# Substitutions in a nanobody designed against a winged helix regulator

The target is a winged helix family transcriptional regulator from Actinomycetes, possibly a single domain of it.

Target sequence: MIKVQEISIDPSTRRAWRAGEEITLSRKEFDLVHALITRAGDIVTRDELMREVWHTSFWTSSKTIDVHLGWVRRKLGDDSRRPHLITTIRGKGLRFEKSSPAA

Starting nanobody (the binder, numbered sequentially): QVQLVESGGGLVQAGGSLRLSCAASGNISSRYEVGWYRQTPGSQRELVATILIDRRTNAGNTNYVDSVKGRFTISGDNAKNTVYLQMSSLKPEDTAVYYCNLDPDMYGRRYDPDYWGQGTQVTVSS

This is the structural model for those sequences.
């Protein structure tokens, strides 16, 4: 069980919860969250995400990351304009925040 | 092993419709995800739509990229192990080779491969 802020995941069962309530993630959505939350506080590059979640690096457009991020944000309750869970670091990658930013 | 066969591609005028099929055969689990991707020459494959199939509940959760929302519909026929992409209001920019991708059982091992079909050409004339 990995927990950061209100989000918990269990990699062995591939289940996820938001504030104690179970949420349903697709395979790619779970793998995206898993890759980020295990490295909470660190930037995970787009190349790393393509390799780890989509298992390819050059044939599939990395825009699929942004599409899935949008879907993930809705399911996790993360505001796409001012996110508290997953931050886009322009030109570098994505970061799962260890704690919510100051209001 | 899973094999995927796409069909239904062809030449169609702008504003027209096509239905693509992705027929899956082999050892398919009760829960899996199918995605439609498309590719133009010189570009990478881009996601179009996904459906998460659960044959036990007969559920099919769908997602679409913004550029096809309201025009394309992804659906499944569990009895035939077939996923469809109904394409309506087609535009010349929808011209591409369309591939289906099957991501097997969500609880499978991390290194289990995705499966891809060989693709079907869709050409939308202006």
């Amino acid at each position: 069980m990995i927990k950061v802020q209100e989000i918990s995941i269990d990699p062995s069962t591939r289940r996820a919860w938001r504030a104690g309530e179970e949420i349903t993630l697709s395979r790619k959505e779970f793998d995206l969250v898993h890759a980020l939350i295990t490295r909470a506080g660190d930037i995970v590059t787009r190349d790393e995400l393509m390799r780890e979640v989509w298992h390819t690096s050059f044939w599939t457009s990395s825009k699929t990351i942004d599409v899935h991020l949008g879907w993930v944000r809705r399911k996790l309750g993360d505001d796409s304009r001012r996110p508290h869970l997953i931050t886009t670091i322009r030109g570098k990658g994505l970061r799962f925040e260890k704690s919510s930013p100051a209001a | 092993q899973v094999q995927l066969v796409e069909s239904g591609g062809g030449l169609v005028q702008a504003g027209g419709s096509l239905r693509l099929s992705c027929a899956a055969s082999g050892n398919i689990s009760s829960r899996y995800e199918v995605g439609w991707y498309r590719q133009t020459p010189g570009s990478q494959r881009e996601l179009v739509a996904t459906i998460l199939i659960d044959r036990r509940t007969n559920a099919g959760n769908t997602n679409y990229v913004d550029s096809v929302k309201g025009r394309f519909t992804i659906s499944g026929d569990n009895a035939k192990n077939t996923v469809y992409l109904q394409m309506s209001s087609l535009k010349p920019e929808d011209t591409a080779v369309y591939y289906c991708n099957l991501d097997p059982d969500m609880y499978g091992r991390r290194y289990d491969p995705d499966y891809w079909g060989q693709g079907t050409q869709v050409t939308v004339s202006s």

All structures and changes in binding described here are computed predictions, not experimental observations.

## R110K

R110, in the binder's CDR3, forms a salt bridge with target E52 and a hydrogen bond to target H34. Lysine is predicted to be tolerated, with essentially no change. K110 has no persistent target contact, which suggests that the arginine's interactions contribute little. The starting design remains the parent.

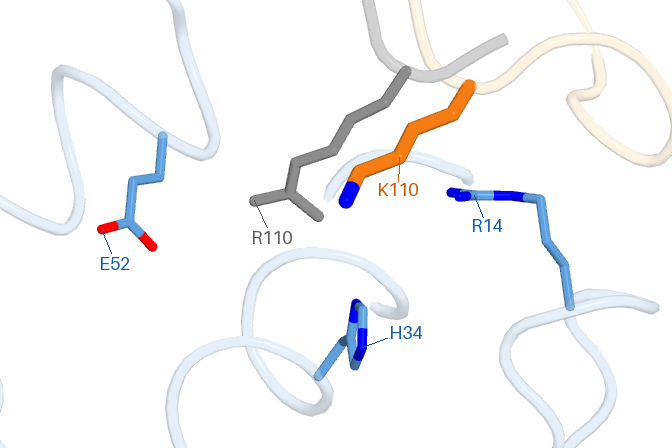
R110K with target R14, H34 and E52; in the close-ups the old side chain is gray, the new one orange and target residues blue. Here and below, any dashes link polar atoms that lie close in one sampled model; the text goes by what most predictions agree on, which may be fewer bonds.

## E33Q and D103K

Binder E33 (CDR1) grazes target S26, R27 and K28, while D103 (CDR3) forms salt bridges with R27 and K28. The predicted effect of the pair is negative, and it is dropped. No reliable binding mode emerges. A lysine facing this basic patch could be repelled, although its effect cannot be separated from that of E33Q.

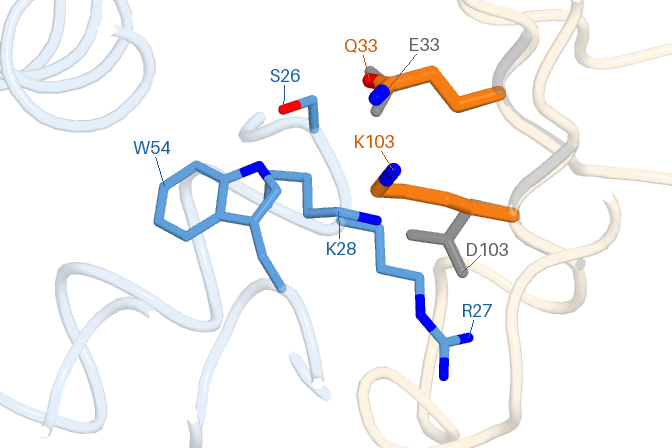
E33Q and D103K, overlaid on the parent's pose, with target S26, R27, K28 and W54.

## E33T and M106T

E33 again starts at the edge of target S26–K28. Binder M106 (CDR3) rests on target S26 and hydrogen-bonds through its backbone to target R14. This candidate is predicted to be advantageous and becomes the parent.

T33 only brushes S26 and R27, and T106 has no stable contact. Binder D105 gains a salt bridge with R14, while binder R110 loses its bonds and binder Y37 leaves target T60. The smaller side chains may let the loops settle differently, but neither can be credited alone.

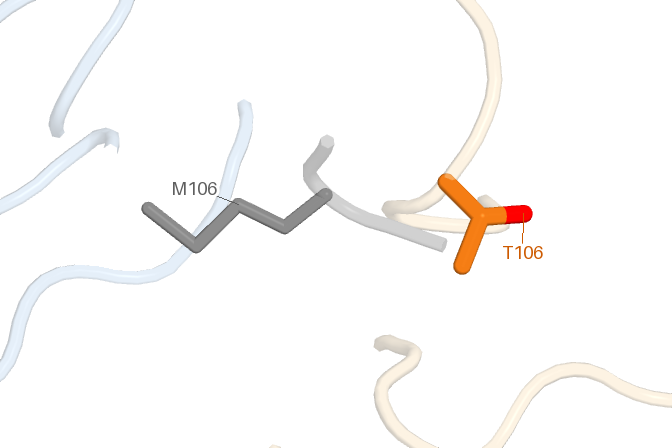
M106T, with the old binder overlaid on the new pose and no target residue near enough to draw.

## P104V and D105Q

In CDR3, the backbone of P104 hydrogen-bonds to target R27, and D105 pairs with target R14. Replacing both is predicted to be strongly damaging, so the parent stands. The candidate cannot be placed on the target with confidence. Losing proline's rigidity, aspartate's charge or both may be responsible.

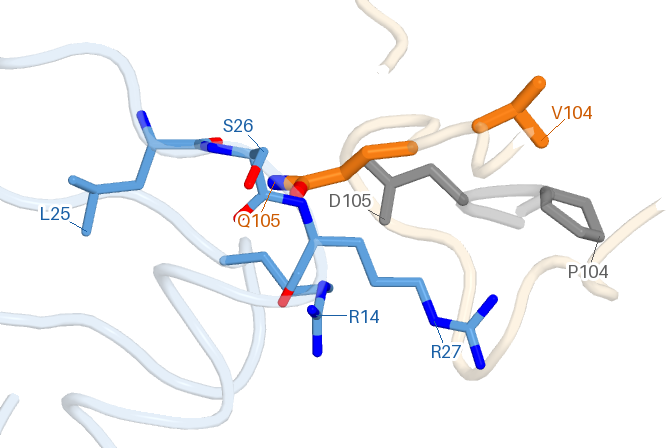
P104V and D105Q with target R14, L25, S26 and R27.

## T33G and D103S

Binder T33 lightly contacts target S26 and R27, and D103 holds a salt bridge with target K28. The predicted effect is strongly negative, and neither substitution is kept. The complex has no well-defined arrangement. Serine cannot balance the charge of K28, and glycine may also loosen CDR1.

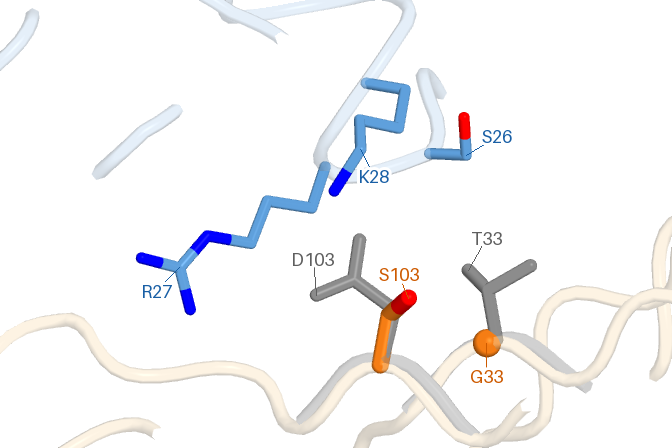
T33G and D103S, overlaid on the parent's pose, with target S26, R27 and K28.

## L52D and D105E

Binder L52 (CDR2) lies against target S26, and D105 is salt-bridged to target R14. Together the substitutions are predicted to be advantageous, giving a new parent.

D52 stays against S26 and adds a hydrogen bond to the backbone of target R27, which a leucine side chain cannot make. The longer E105 keeps the salt bridge and also packs against R14. Binder Y37 returns to target T60, while binder R31 and T50 lose contacts with target L25 and W71, respectively. Either acidic residue could account for the gain.

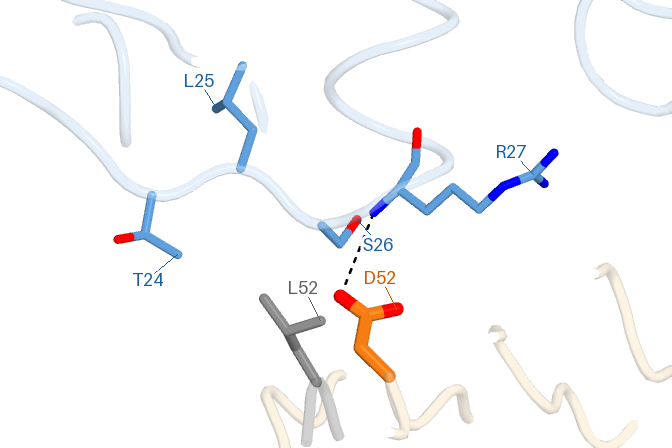
L52D with target T24, L25, S26 and R27.

## D112T

Binder D112 (CDR3) makes only glancing contact with target H55. Threonine has a positive predicted effect and is carried forward. T112 is just as peripheral, and the only new feature is an apparently unfavorable approach of binder R31 to target R14. The contacts do not explain the improvement.

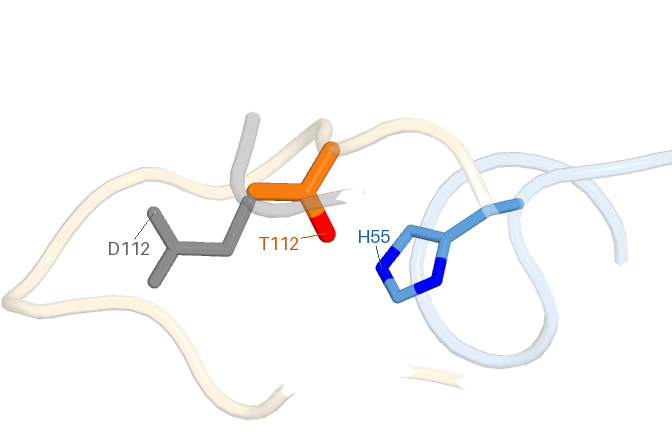
D112T with target H55.

## D52L

Binder D52 sits against target S26 and R27 and hydrogen-bonds to the R27 backbone. Restoring leucine is predicted to be damaging, and aspartate stays. L52 retains only the S26 contact, and the binder shifts, losing the backbone bond between its R45 and target S61. This isolated reversal suggests that the aspartate helps fix the binder's position.

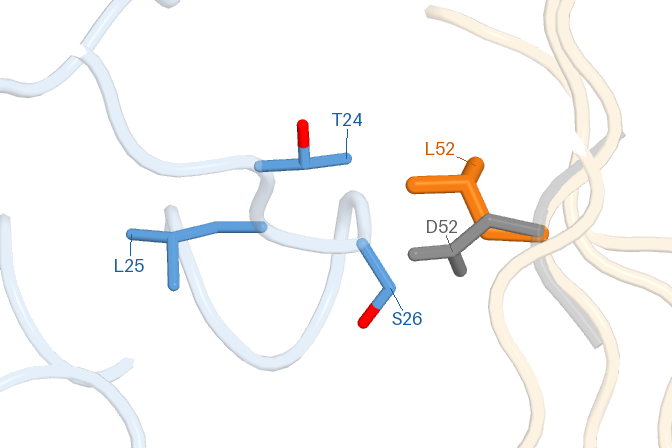
D52L, with the old binder overlaid on the new pose, beside target T24, L25 and S26.

## R31M and P113S

Binder R31 (CDR1) lies close to target R14 and R27, both also positively charged. P113 (CDR3) has no lasting target contact. The predicted effect is strongly positive, and this candidate becomes the parent.

M31 merely skims R27, and S113 stays clear of the target. Binder T33 now hydrogen-bonds to R27, T106 packs against R14, and E105 trades its R14 salt bridge for contact with target H55. Relief of charge repulsion is a plausible cause, though serine may contribute by changing the flexibility of CDR3.

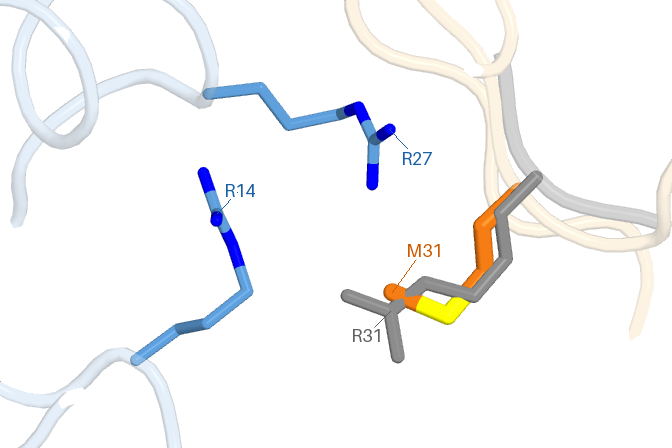
R31M with target R14 and R27.

## Y32D

Binder Y32 (CDR1) has marginal contact with target R27. Aspartate is predicted to be damaging and is not adopted. D32 bonds to R27 through its backbone, but binder P104 loses its own bond to that arginine, and D103 and E105 no longer pack against target H55. An extra acid near the basic patch seems to disturb CDR3 without adding a salt bridge.

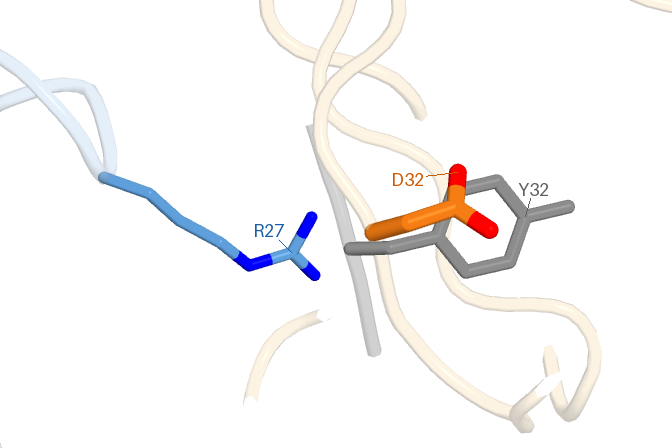
Y32D with target R27.

## D103E

Binder D103 packs against target K28 and H55, forming a salt bridge with the former and a hydrogen bond with the latter. Glutamate is predicted to be strongly damaging, leaving the parent unchanged.

E103 preserves both polar interactions but no longer packs against K28. Target R27 exchanges its bonds with binder T33 and P104 for bonds to the backbones of binder Y32 and I53. Charge alone therefore appears insufficient, and the extra methylene may upset a close fit.

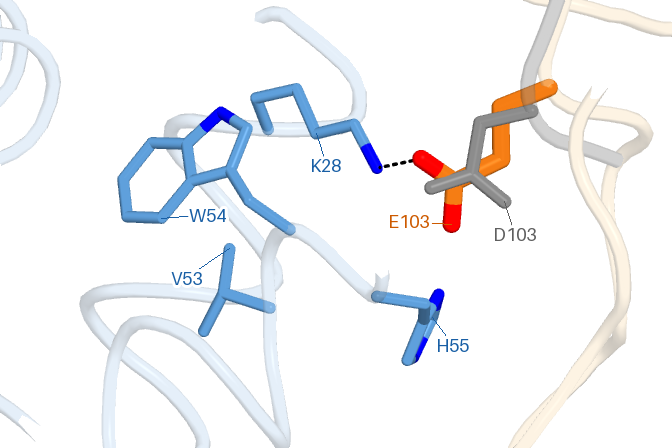
D103E with target K28, V53, W54 and H55.

## T106S and Y107R

In CDR3, T106 rests on target R14. Y107 lies against target D31, H34, A35 and E52, with a hydrogen bond to target R39 and another from its backbone to D31. The pair has a negative predicted effect and is discarded. S106 hardly reaches R14, and R107 finds no steady partner despite the acidic residues at the tyrosine's site. Lost ring packing is a likely cause, though T106S may share the cost.

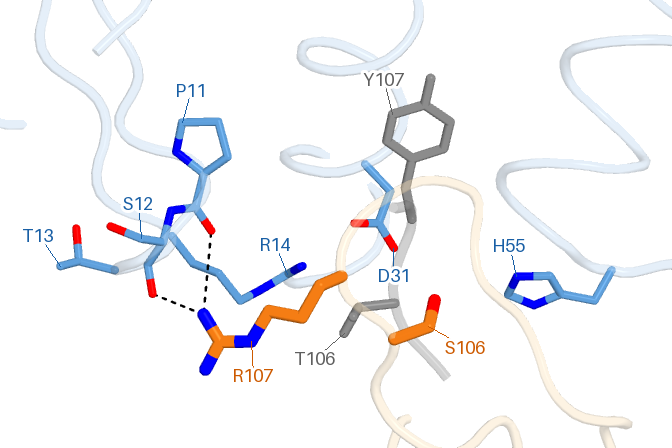
T106S and Y107R, with the old binder overlaid on the new pose, beside target P11, S12, T13, R14, D31 and H55.

## D103L and D114E

D103 bonds to target K28 and H55, while binder D114 (CDR3) is at the fringe of target W54 and H55. This candidate is predicted to be damaging and is set aside. L103 packs against K28, W54 and H55 but cannot form the polar bonds, and E114 remains peripheral. Leucine, branched like aspartate, may fill the space while only partly replacing its function.

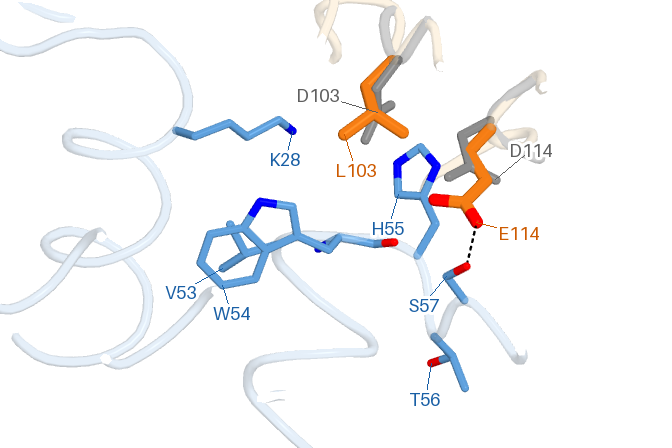
D103L and D114E with target K28, V53, W54, H55, T56 and S57.

## D52L with M31 and S113 present

In the current parent, D52 still contacts target S26 and R27 and bonds to the R27 backbone. Here the predicted effect of leucine is strongly negative, and D52 is retained. No credible binding mode is found, which supports the inference that this short polar side chain anchors CDR2.

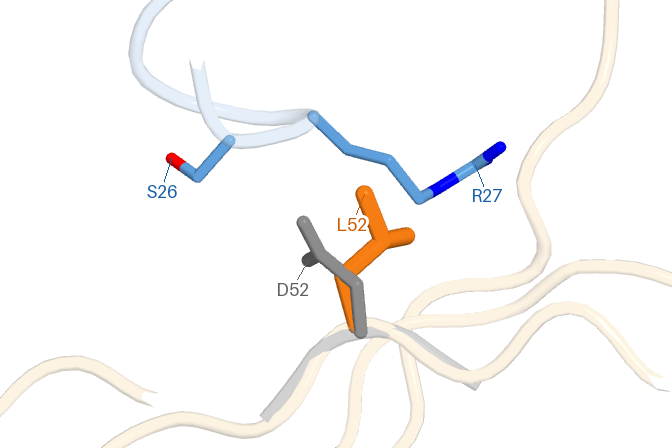
D52L, overlaid on the parent's pose, with target S26 and R27.

## E105N and Y111D

In CDR3, E105 packs against target H55, and Y111 grazes target R51 and H55. The two substitutions are predicted to be strongly damaging and are not kept. N105 still meets H55, but D111 has no consistent contact and binder D103 loses its packing against the histidine. These modest changes do not readily explain so large a loss.

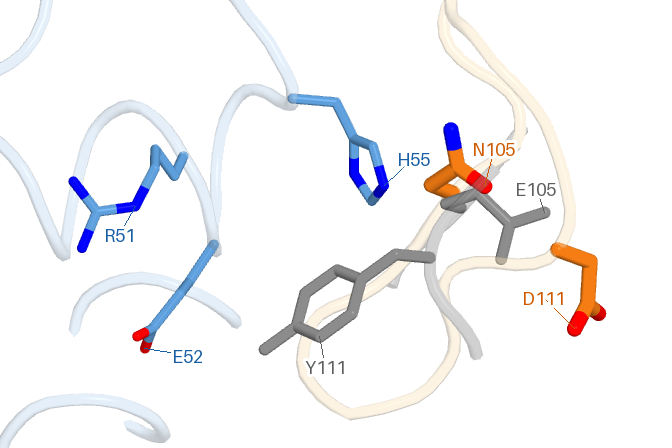
E105N and Y111D with target R51, E52 and H55.

## Y107N

Binder Y107 spans target D31, H34, A35 and E52 and hydrogen-bonds to target R39. With asparagine the predicted effect is negative, so tyrosine stays. N107 makes no sustained contact, and binder T33 and P104 lose their bonds to target R27. This single substitution suggests that a small amide cannot replace the ring's reach and surface.

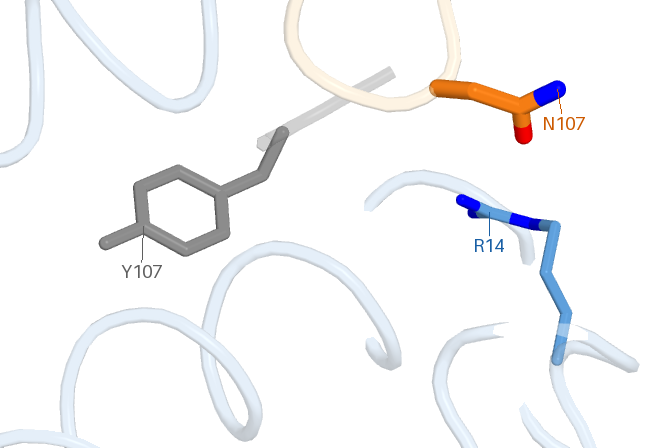
Y107N, with the old binder overlaid on the new pose, beside target R14.

## Y32F and D103G

Binder Y32 just reaches target R27, and D103 engages target K28 and H55. The candidate is predicted to be strongly damaging, and the parent is kept. F32 touches R27 as lightly as tyrosine does, whereas G103 has no stable contact. Removing the aspartate side chain is the likelier cause, although it is not isolated here.

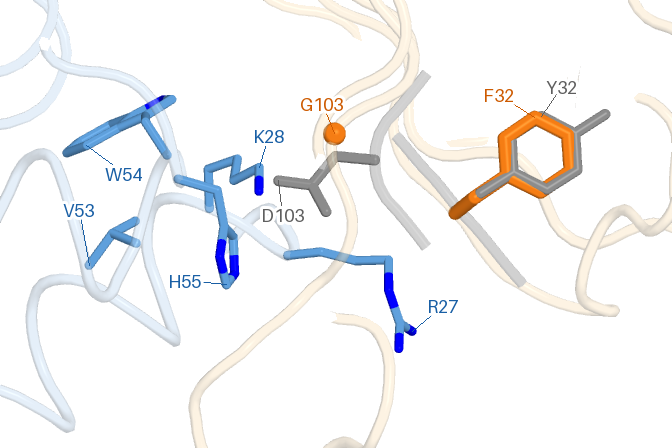
Y32F and D103G with target R27, K28, V53, W54 and H55.

## D52Q and T106H

Binder D52 lies on target S26 and R27, and T106 on target R14. A strongly negative effect is predicted, and both parent residues remain. The binder adopts no dependable orientation. Glutamine is longer than aspartate and uncharged, and histidine is bulkier than threonine, so either could spoil the fit.

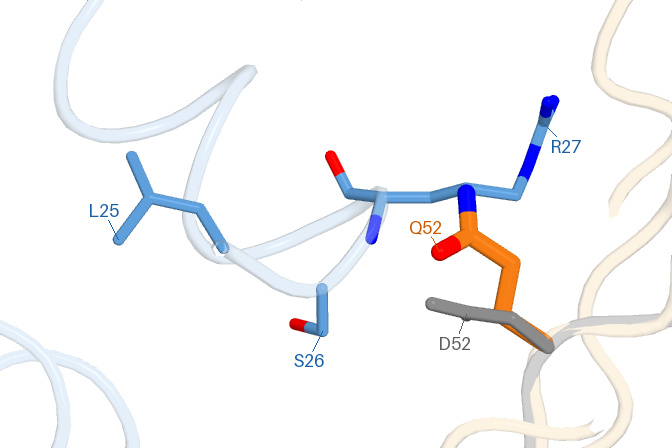
D52Q, overlaid on the parent's pose, with target L25, S26 and R27.

## Y107S

Y107 covers the helical surface around target H34 and A35 and bonds to target D31 and R39. Serine is predicted to be damaging and is not carried forward. S107 loses steady contact with the target, and binder D103 and E105 stop packing against target H55. A hydroxyl without the ring is probably too short to use this site.

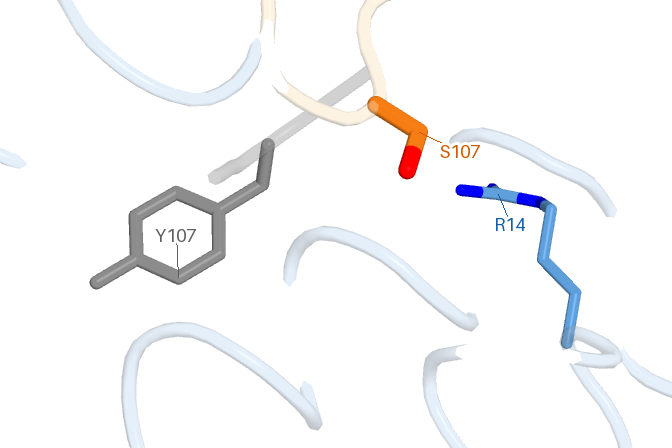
Y107S, with the old binder overlaid on the new pose, beside target R14.

## Final design

The best design carries R31M, E33T, L52D, D105E, M106T, D112T and P113S. It is predicted to bind far better than the starting nanobody, with a confidently modelled interface.

Final sequence: QVQLVESGGGLVQAGGSLRLSCAASGNISSMYTVGWYRQTPGSQRELVATIDIDRRTNAGNTNYVDSVKGRFTISGDNAKNTVYLQMSSLKPEDTAVYYCNLDPETYGRRYTSDYWGQGTQVTVSS

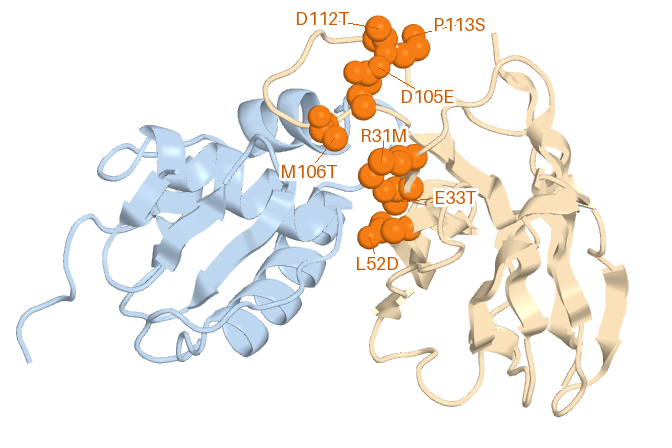
The final complex, with the target pale blue, the binder pale orange and side chains that differ from the start as orange spheres.

## What the predictions favor

The predictions favor short acidic side chains around target S26–K28: binder D52 at the R27 backbone, and D103 against K28 and H55. Tyrosine is preferred at binder position 107, where it covers the target's D31–A35 surface and reaches R39. Binder T33 and P104 bond to target R27, E105 meets H55, and T106 meets R14, although their individual contributions are unresolved. Neutral methionine at binder position 31 probably suits the neighboring target arginines.

The framework supplies the rest of the modelled interface and is never varied. Binder Y37, Q44 and R45 engage the target's F58–S61 loop, E46 pairs with target K63, and L47, N63 and V65 cover target V67 and W71.

The predictions argue against replacing D52 or D103, shrinking Y107, and probably against positive charge near target R14, R27 and K28. Negative charge is no general remedy, since both Y32D and the charge-preserving D103E are predicted to weaken binding.